The target is a DUF7344 domain-containing protein from Halovivax, possibly just one domain of it. The binding site is a largely helical surface that mixes hydrophobic and charged side chains, and the binder is an antibody Fv.

Target sequence: MATPIDTTEACELLSDPLRRSVLELFRDRAVWPIDELAVELVDRDGTAPSAAGSSATAERTQIELVHNHIPRLVDHGVLEWDSRSGDVVRSDGFDALDRIAELAPDDRQPTVATLTDGN

Starting binder: VH: EVQLVESGGGLVQPGGSLRLSCAASGFTLRKQFLHWVRQAPGKGLEWVASIQPVLRARSYADSVKGRFTISADTSKNTAYLQMNSLRAEDTAVYYCAREGVTDDGGYELEMYWGQGTLVTVSS VL: DIQMTQSPSSLSASVGDRVTITCRASQSIFNFLAWYQQKPGKAPKLLIYSADILASGVPSRFSGSRSGTDFTLTISSLQPEDFATYYCQQLKLSFLWSTFGQGTKVEIK

This is the structural model for those sequences.
Amino acid sequence: MATPIDTTEACELLSDPLRRSVLELFRDRAVWPIDELAVELVDRDGTAPSAAGSSATAERTQIELVHNHIPRLVDHGVLEWDSRSGDVVRSDGFDALDRIAELAPDDRQPTVATLTDGN
Amino acid sequence: EVQLVESGGGLVQPGGSLRLSCAASGFTLRKQFLHWVRQAPGKGLEWVASIQPVLRARSYADSVKGRFTISADTSKNTAYLQMNSLRAEDTAVYYCAREGVTDDGGYELEMYWGQGTLVTVSS
Amino acid sequence: DIQMTQSPSSLSASVGDRVTITCRASQSIFNFLAWYQQKPGKAPKLLIYSADILASGVPSRFSGSRSGTDFTLTISSLQPEDFATYYCQQLKLSFLWSTFGQGTKVEIK
């Protein structure tokens, strides 16, 4: 049973632009293979890649997801990781974090004060 | 500073068991990939096993699958390698190593290695 | 299983020589390859990660490159401290699974 994410934890998770983009992708789709997730994040970022540059950037993004961002999101019950398939799956804590993210739609790094104002 | 300290190596007879420990300091183990790598005398490096505690993910080289078990006690910031049914070819220096992800979420791509602990399997 | 075929197994070279070591992966591993240097009695030291990115504090005479599944470590002008054994390591896919090449021993001629 996941403990509800508190406002301080939510602000820390939402402080990173890549983690915010991950959440946006999981609004539309509950299951992402890790390699497809990395490619989509690069494509959505709007960089005008060459074929070689796009592939290298997706590989780098996949490294950062697996070693940094996914463990953080899994640790807080927002996502789950299936290491056998390589899928990343939306989990019970996602909706709570996503509601907080929506309350501060224009901020790149929402703060506790912003989230607690209850807009 | 990041440190990894292996312990538990020693002399053991074939068929015996041994548990290695890797005590981590300077970072929180539970969110990190941690690896055991061994090197037999005069031979190259051989990956043995990996764990990621938060992801609940473990993997093993074919040479040790079914005989070795990797685990972690995150409350002690320590990883373990339980080695059963030991064979002479398991004789090696065993290193633990981690990839460079900092507690604040940055990714440092420098690997941190322990000094290693010697396991000798001999009658 | 992904096999890493490293060559040569050993080489003899003089200070100032250009040295090239290669690893070939049995299937695509993208850029998920690292190079290590190891001296006797010491733990391996990271030189190159992500195929071509120099680790912190590593001299610029070291460089890495990738062509498909072929990876190359180059030492542009060998120095006395570079006599060591070099290993490649792949980290593809699960990130819990890795293998090393067999190693290349670089010896003084």

Numbering runs sequentially along each chain. At the start, the heavy-chain loops cover target I63, V66, H67, P71, V74, D75 and W81, while the light chain lies against target E59, Q62, I63 and V66. All structures and outcomes here are computed predictions, not measurements. Each variant is built on the baseline, the best design so far, and compared with it.

## Variant 1: heavy-chain F33

With heavy-chain F33->K installed, the Fv is predicted to be an inferior binder. The CDR-H1 phenylalanine rests on target V66 and H67, whereas the lysine variant cannot be placed reliably. A flexible, charged side chain is probably a poor substitute for a ring here. F33 stays.

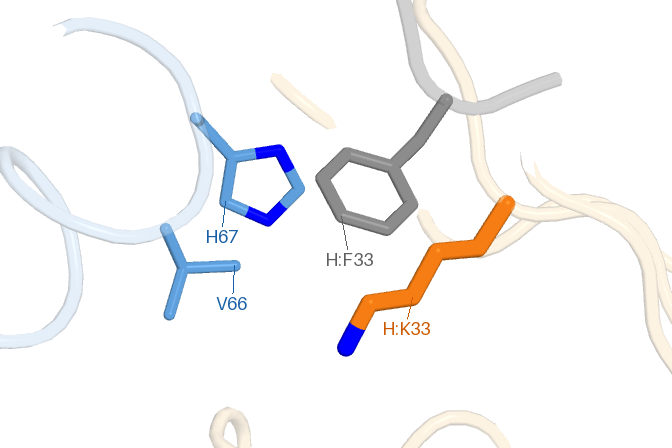
Heavy-chain F33->K beside target V66 and H67, with the old side chain gray, the new one orange and target residues blue. The close-ups each come from a single predicted structure, whose polar contacts are dashed; the description keeps to bonds found in a majority of the models.

## Variant 2: light-chain N31

For light-chain N31->D, predicted affinity improves. In CDR-L1, the asparagine hydrogen-bonds to target E59. The aspartate still touches E59 but loses that bond and brings two negative charges together, while heavy-chain Y107 trades target H67 for E64. These contacts do not explain the gain. D31 enters the baseline.

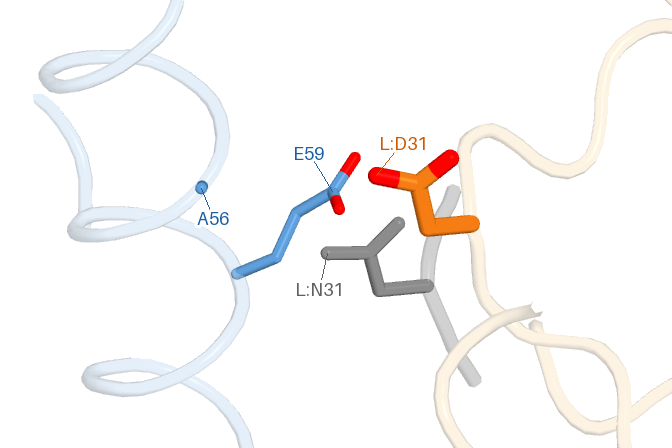
Light-chain N31->D with target A56 and E59.

## Variant 3: heavy-chain F33

The heavy-chain F33->S variant is modelled as a far weaker binder than the baseline. Serine only grazes target H67 and leaves V66 uncovered. The pose shifts, with new contacts elsewhere, but heavy-chain E99 no longer packs against H67 and light-chain D31 leaves target E59. Together with the lysine result, this suggests that the position needs a broad hydrophobic face. F33 is kept.

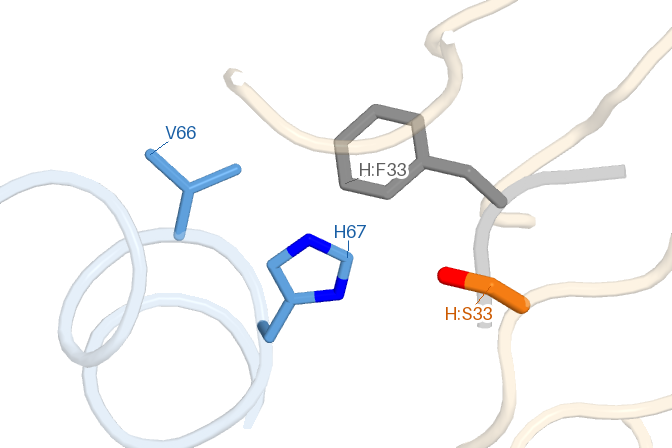
Heavy-chain F33->S with target V66 and H67.

## Variant 4: light-chain F95

The interaction made by the light-chain F95->L variant is predicted to lose strength. In this baseline, the CDR-L3 phenylalanine just brushes target W81. Leucine brushes target R84 instead, and light-chain D31 stops packing against target E59. Such faint contacts offer no clear reason for the loss. F95 remains.

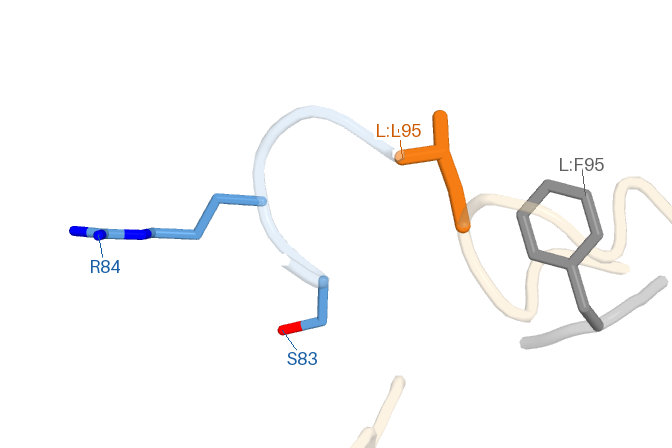
Light-chain F95->L with target S83 and R84, the old binder laid onto the new pose.

## Variant 5: heavy-chain L55

With heavy-chain L55->A, the Fv is expected to bind less well. The CDR-H2 leucine spans target V74 and W81, while alanine reaches only W81. Heavy-chain A57 gains contact with target S83, and heavy-chain Y107 hydrogen-bonds to target N68, but these apparently cannot replace the lost hydrophobic packing. L55 stays.

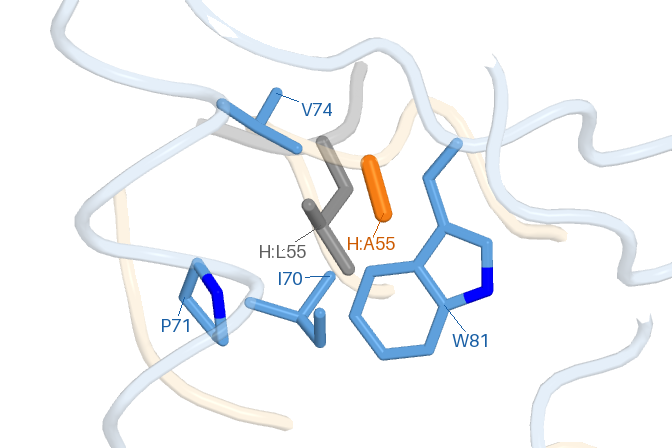
Heavy-chain L55->A with target I70, P71, V74 and W81.

## Variant 6: heavy-chain K31

Heavy-chain K31->L raises the predicted affinity. The CDR-H1 lysine forms a salt bridge with target D75 but sits near the positive target R72. Leucine gives up both charge interactions and keeps the packing against target P71 and D75.

The pose shifts: heavy-chain Q52 and L55 settle onto P71 and heavy-chain R30 onto D75, while heavy-chain Y107 leaves target E64 and light-chain D31 leaves target E59. Relief of repulsion and a closer fit around the proline plausibly outweigh the salt bridge. L31 is carried forward.

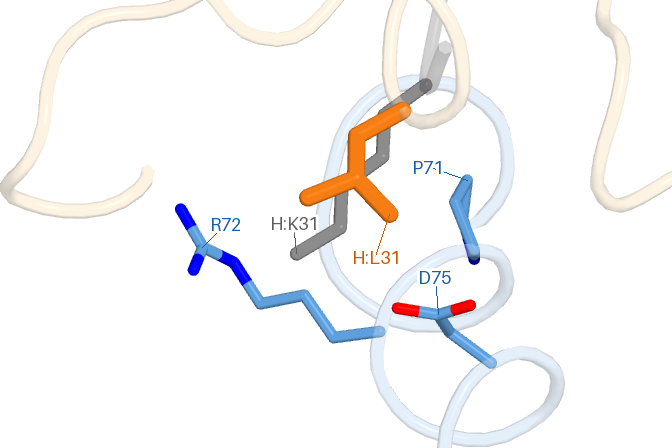
Heavy-chain K31->L with target P71, R72 and D75.

## Variant 7: heavy-chain V54

The heavy-chain V54->I variant is a weaker binder than the baseline in the prediction. Both side chains lie against target P71, V74 and D75, so the contacts alone do not explain it. This CDR-H2 position may have no room for an extra carbon. V54 is retained.

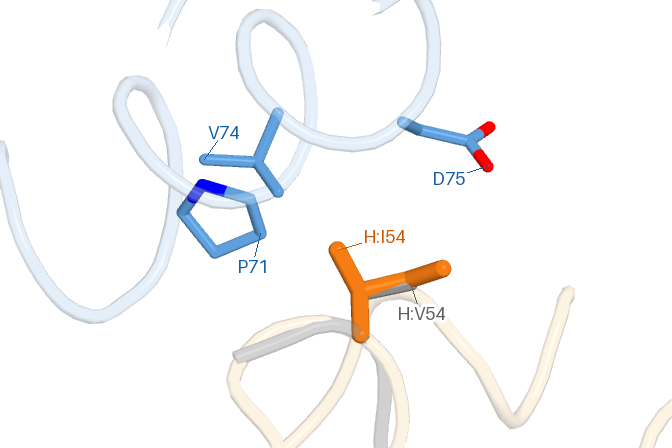
Heavy-chain V54->I with target P71, V74 and D75.

## Variant 8: heavy-chain A57

The modelled interaction of the heavy-chain A57->I variant gains strength over the baseline. Alanine hardly reaches target S83, whereas isoleucine extends from CDR-H2 onto target W81. Covering more of that aromatic ring with a nonpolar side chain is the likely benefit. I57 joins the baseline.

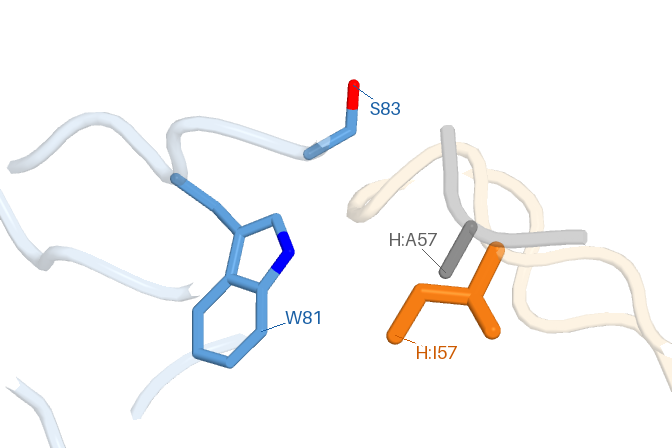
Heavy-chain A57->I with target W81 and S83.

## Variant 9: light-chain F30

With light-chain F30->Y in place, the Fv is predicted to be an equivalent binder. Tyrosine keeps the CDR-L1 contact with target E59, adds packing against target S55 and A56, and hydrogen-bonds to S55. A bond at the rim may do little more than replace one with water. F30 stays.

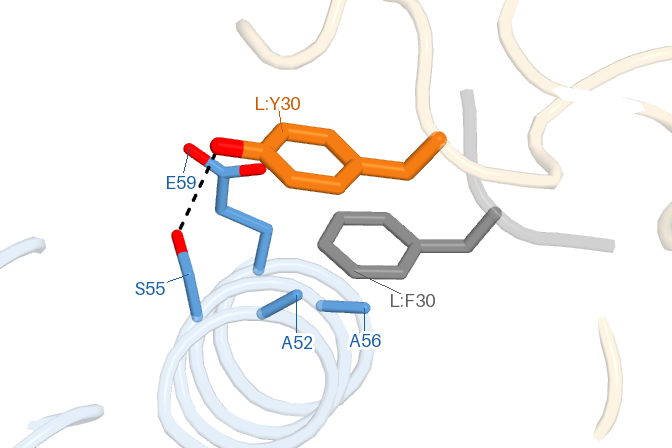
Light-chain F30->Y with target A52, S55, A56 and E59.

## Variant 10: heavy-chain T102

For heavy-chain T102->E, computed affinity is essentially unaltered. The CDR-H3 threonine has no consistent partner, and glutamate only skims target N68. Heavy-chain D103 gains a salt bridge with target R19 and contact with R72, while heavy-chain Q52 loses target P71 and light-chain F32 loses target R60. These shifts may cancel. T102 is kept.

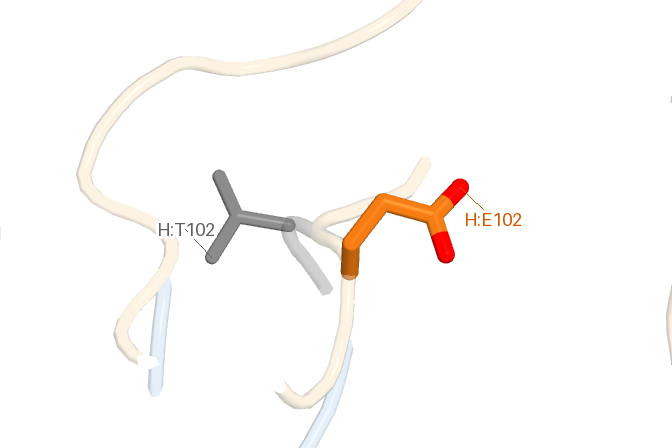
Heavy-chain T102->E, the old binder laid onto the new pose, with no target residue close enough to draw.

## Variant 11: light-chain L93

The light-chain L93->I variant is predicted to bind much like the baseline. The CDR-L3 leucine touches target E59 and I63; isoleucine keeps only E59. Heavy-chain Y107 gains a hydrogen bond to target H67, perhaps offsetting that loss. L93 remains.

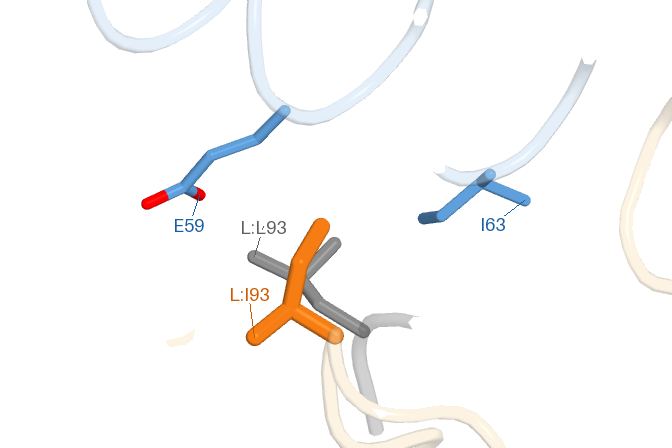
Light-chain L93->I with target E59 and I63.

## Variant 12: light-chain S94

The interaction made by the light-chain S94->L variant roughly keeps its predicted strength. Leucine turns a glancing CDR-L3 contact with target Q62 into real packing, and light-chain F30 picks up target S55. Both partners are polar, so covering them probably brings little hydrophobic reward. S94 stays.

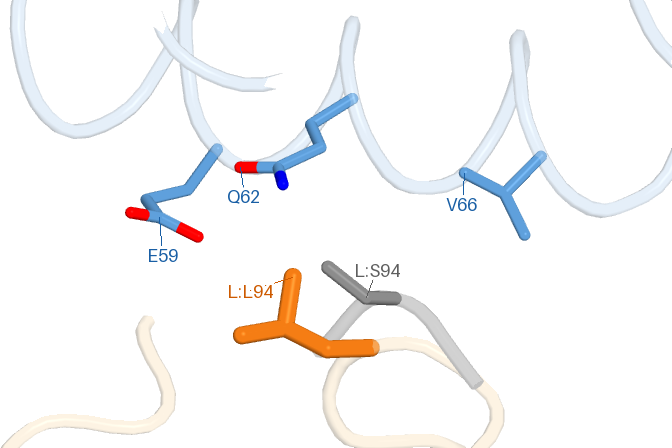
Light-chain S94->L with target E59, Q62 and V66.

## Variant 13: heavy-chain Y107

With heavy-chain Y107->W, the Fv is expected to bind about equally well. The CDR-H3 tyrosine now only grazes target I63. Tryptophan lies across target I63, E64 and H67, and light-chain L93 gains target Q62. The contacts leave unexplained why this broader coverage brings no gain. Y107 is retained.

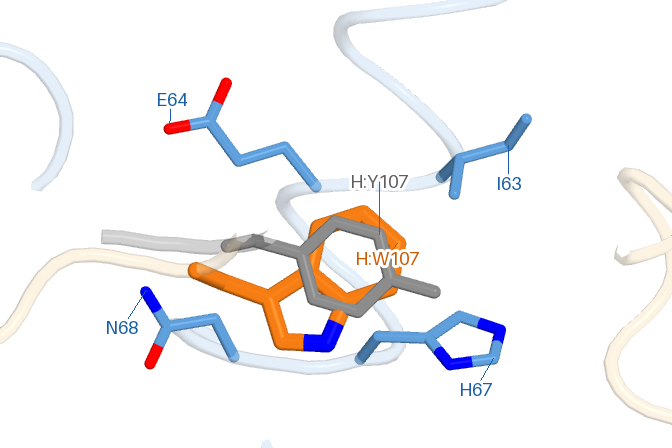
Heavy-chain Y107->W with target I63, E64, H67 and N68.

## Variant 14: heavy-chain E110

Heavy-chain E110->Q leaves predicted affinity about where it was. Neither side chain makes a lasting target contact from this CDR-H3 position, which is consistent with its charge mattering little. E110 stays.

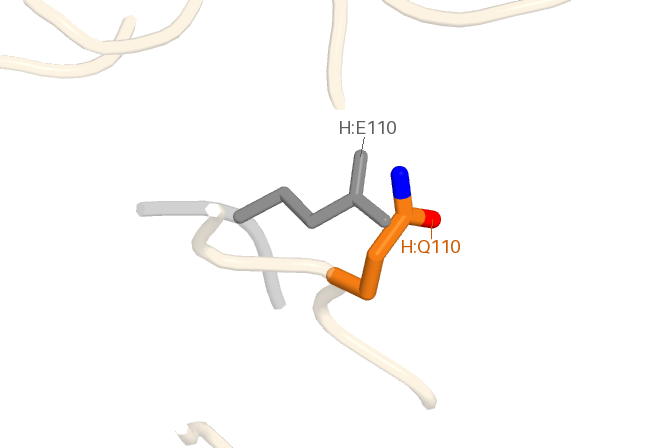
Heavy-chain E110->Q, with no target residue close enough to draw.

## Variant 15: light-chain F95

The light-chain F95->V variant is about level with the baseline in modelled binding. Phenylalanine now packs against target V66 and W81, and valine keeps only V66. The ring thus seems dispensable here. Leucine fared worse on an earlier baseline, so side-chain shape or the surrounding pose may matter more than size. F95 is kept.

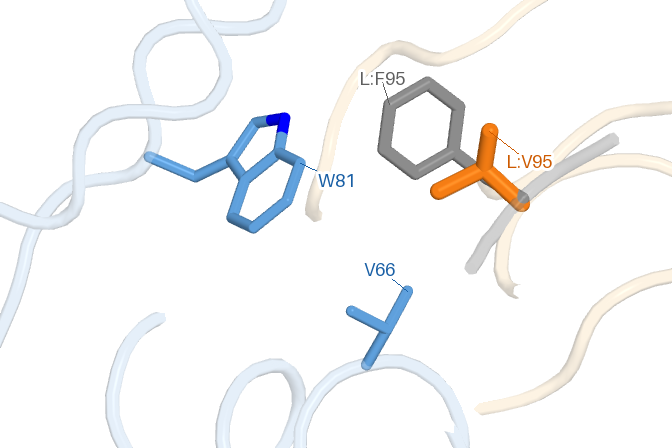
Light-chain F95->V with target V66 and W81.

## Variant 16: heavy-chain V54

The interaction made by the heavy-chain V54->Y variant is predicted to weaken sharply. Valine nestles among target P71, V74 and D75, but with tyrosine no dependable binding pose emerges. Along with the smaller loss for isoleucine, this points to a tight space that penalizes added bulk. V54 remains.

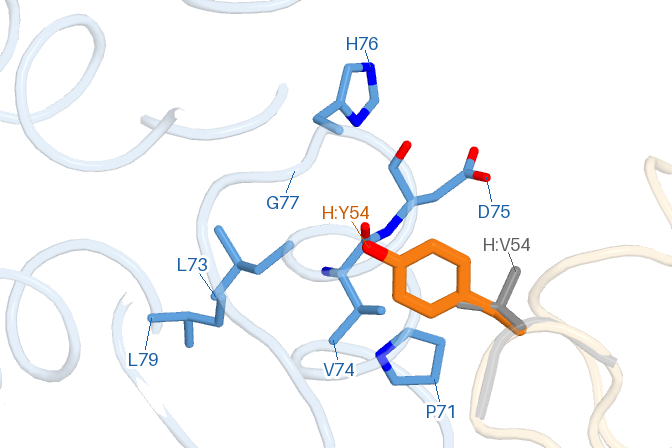
Heavy-chain V54->Y laid onto the earlier design's pose, with target P71, V74, D75 and neighbouring residues.

## Variant 17: heavy-chain L31

With heavy-chain L31->Y installed, the Fv is predicted to be a poorer binder. Tyrosine keeps leucine's contacts with target P71 and D75, adds target R72 and hydrogen-bonds to D75. The extra contacts do not account for a loss, though the rigid ring may fit less comfortably. L31 stays.

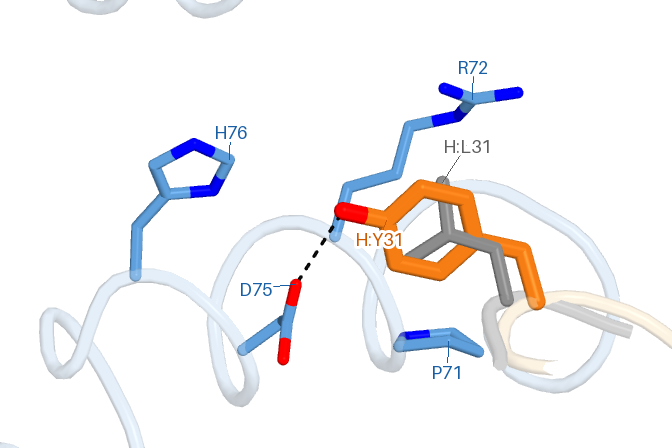
Heavy-chain L31->Y with target P71, R72, D75 and H76.

## The resulting design

The best design carries light-chain N31->D, heavy-chain K31->L and heavy-chain A57->I. It is predicted to bind far better than the start, with a confidently modelled interface.

Final binder: VH: EVQLVESGGGLVQPGGSLRLSCAASGFTLRLQFLHWVRQAPGKGLEWVASIQPVLRIRSYADSVKGRFTISADTSKNTAYLQMNSLRAEDTAVYYCAREGVTDDGGYELEMYWGQGTLVTVSS VL: DIQMTQSPSSLSASVGDRVTITCRASQSIFDFLAWYQQKPGKAPKLLIYSADILASGVPSRFSGSRSGTDFTLTISSLQPEDFATYYCQQLKLSFLWSTFGQGTKVEIK

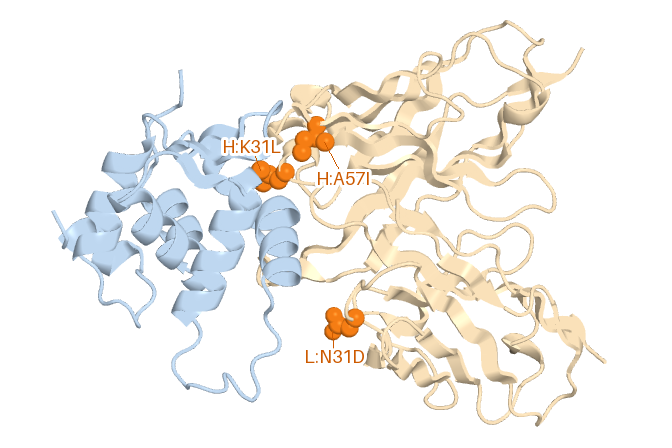
The whole final complex, target pale blue and binder pale orange, with side chains that differ from the start as orange spheres.

## What this target wants

The predictions favor well-fitted hydrophobic side chains in CDR-H1 and CDR-H2. On the heavy chain, that means the F33 ring over target V66 and H67, and the neutral, aliphatic L31 against target P71 and D75. It also means a compact V54 among target P71, V74 and D75, L55 across target I70, P71, V74 and W81, and I57 reaching W81.

Polar contacts accompany this core in the final model. Heavy-chain R30 forms a salt bridge with target D75 and heavy-chain E99 hydrogen-bonds to target H67, though neither was varied. Light-chain D31 ends up in a salt bridge with target R60, which may explain the preference for aspartate, although that pairing was not evident when the change was made.

On the heavy chain, the predictions argue against lysine or serine at 33, enlarging 54, trimming 55, and lysine or tyrosine at 31. Leucine at light-chain 95 is also disfavored. The changes tried at light-chain 30, 93 and 94 and heavy-chain 102, 107 and 110 make little predicted difference, even when they add contacts. Fit around target V66, H67, P71, V74 and W81 appears to matter more than a wider footprint.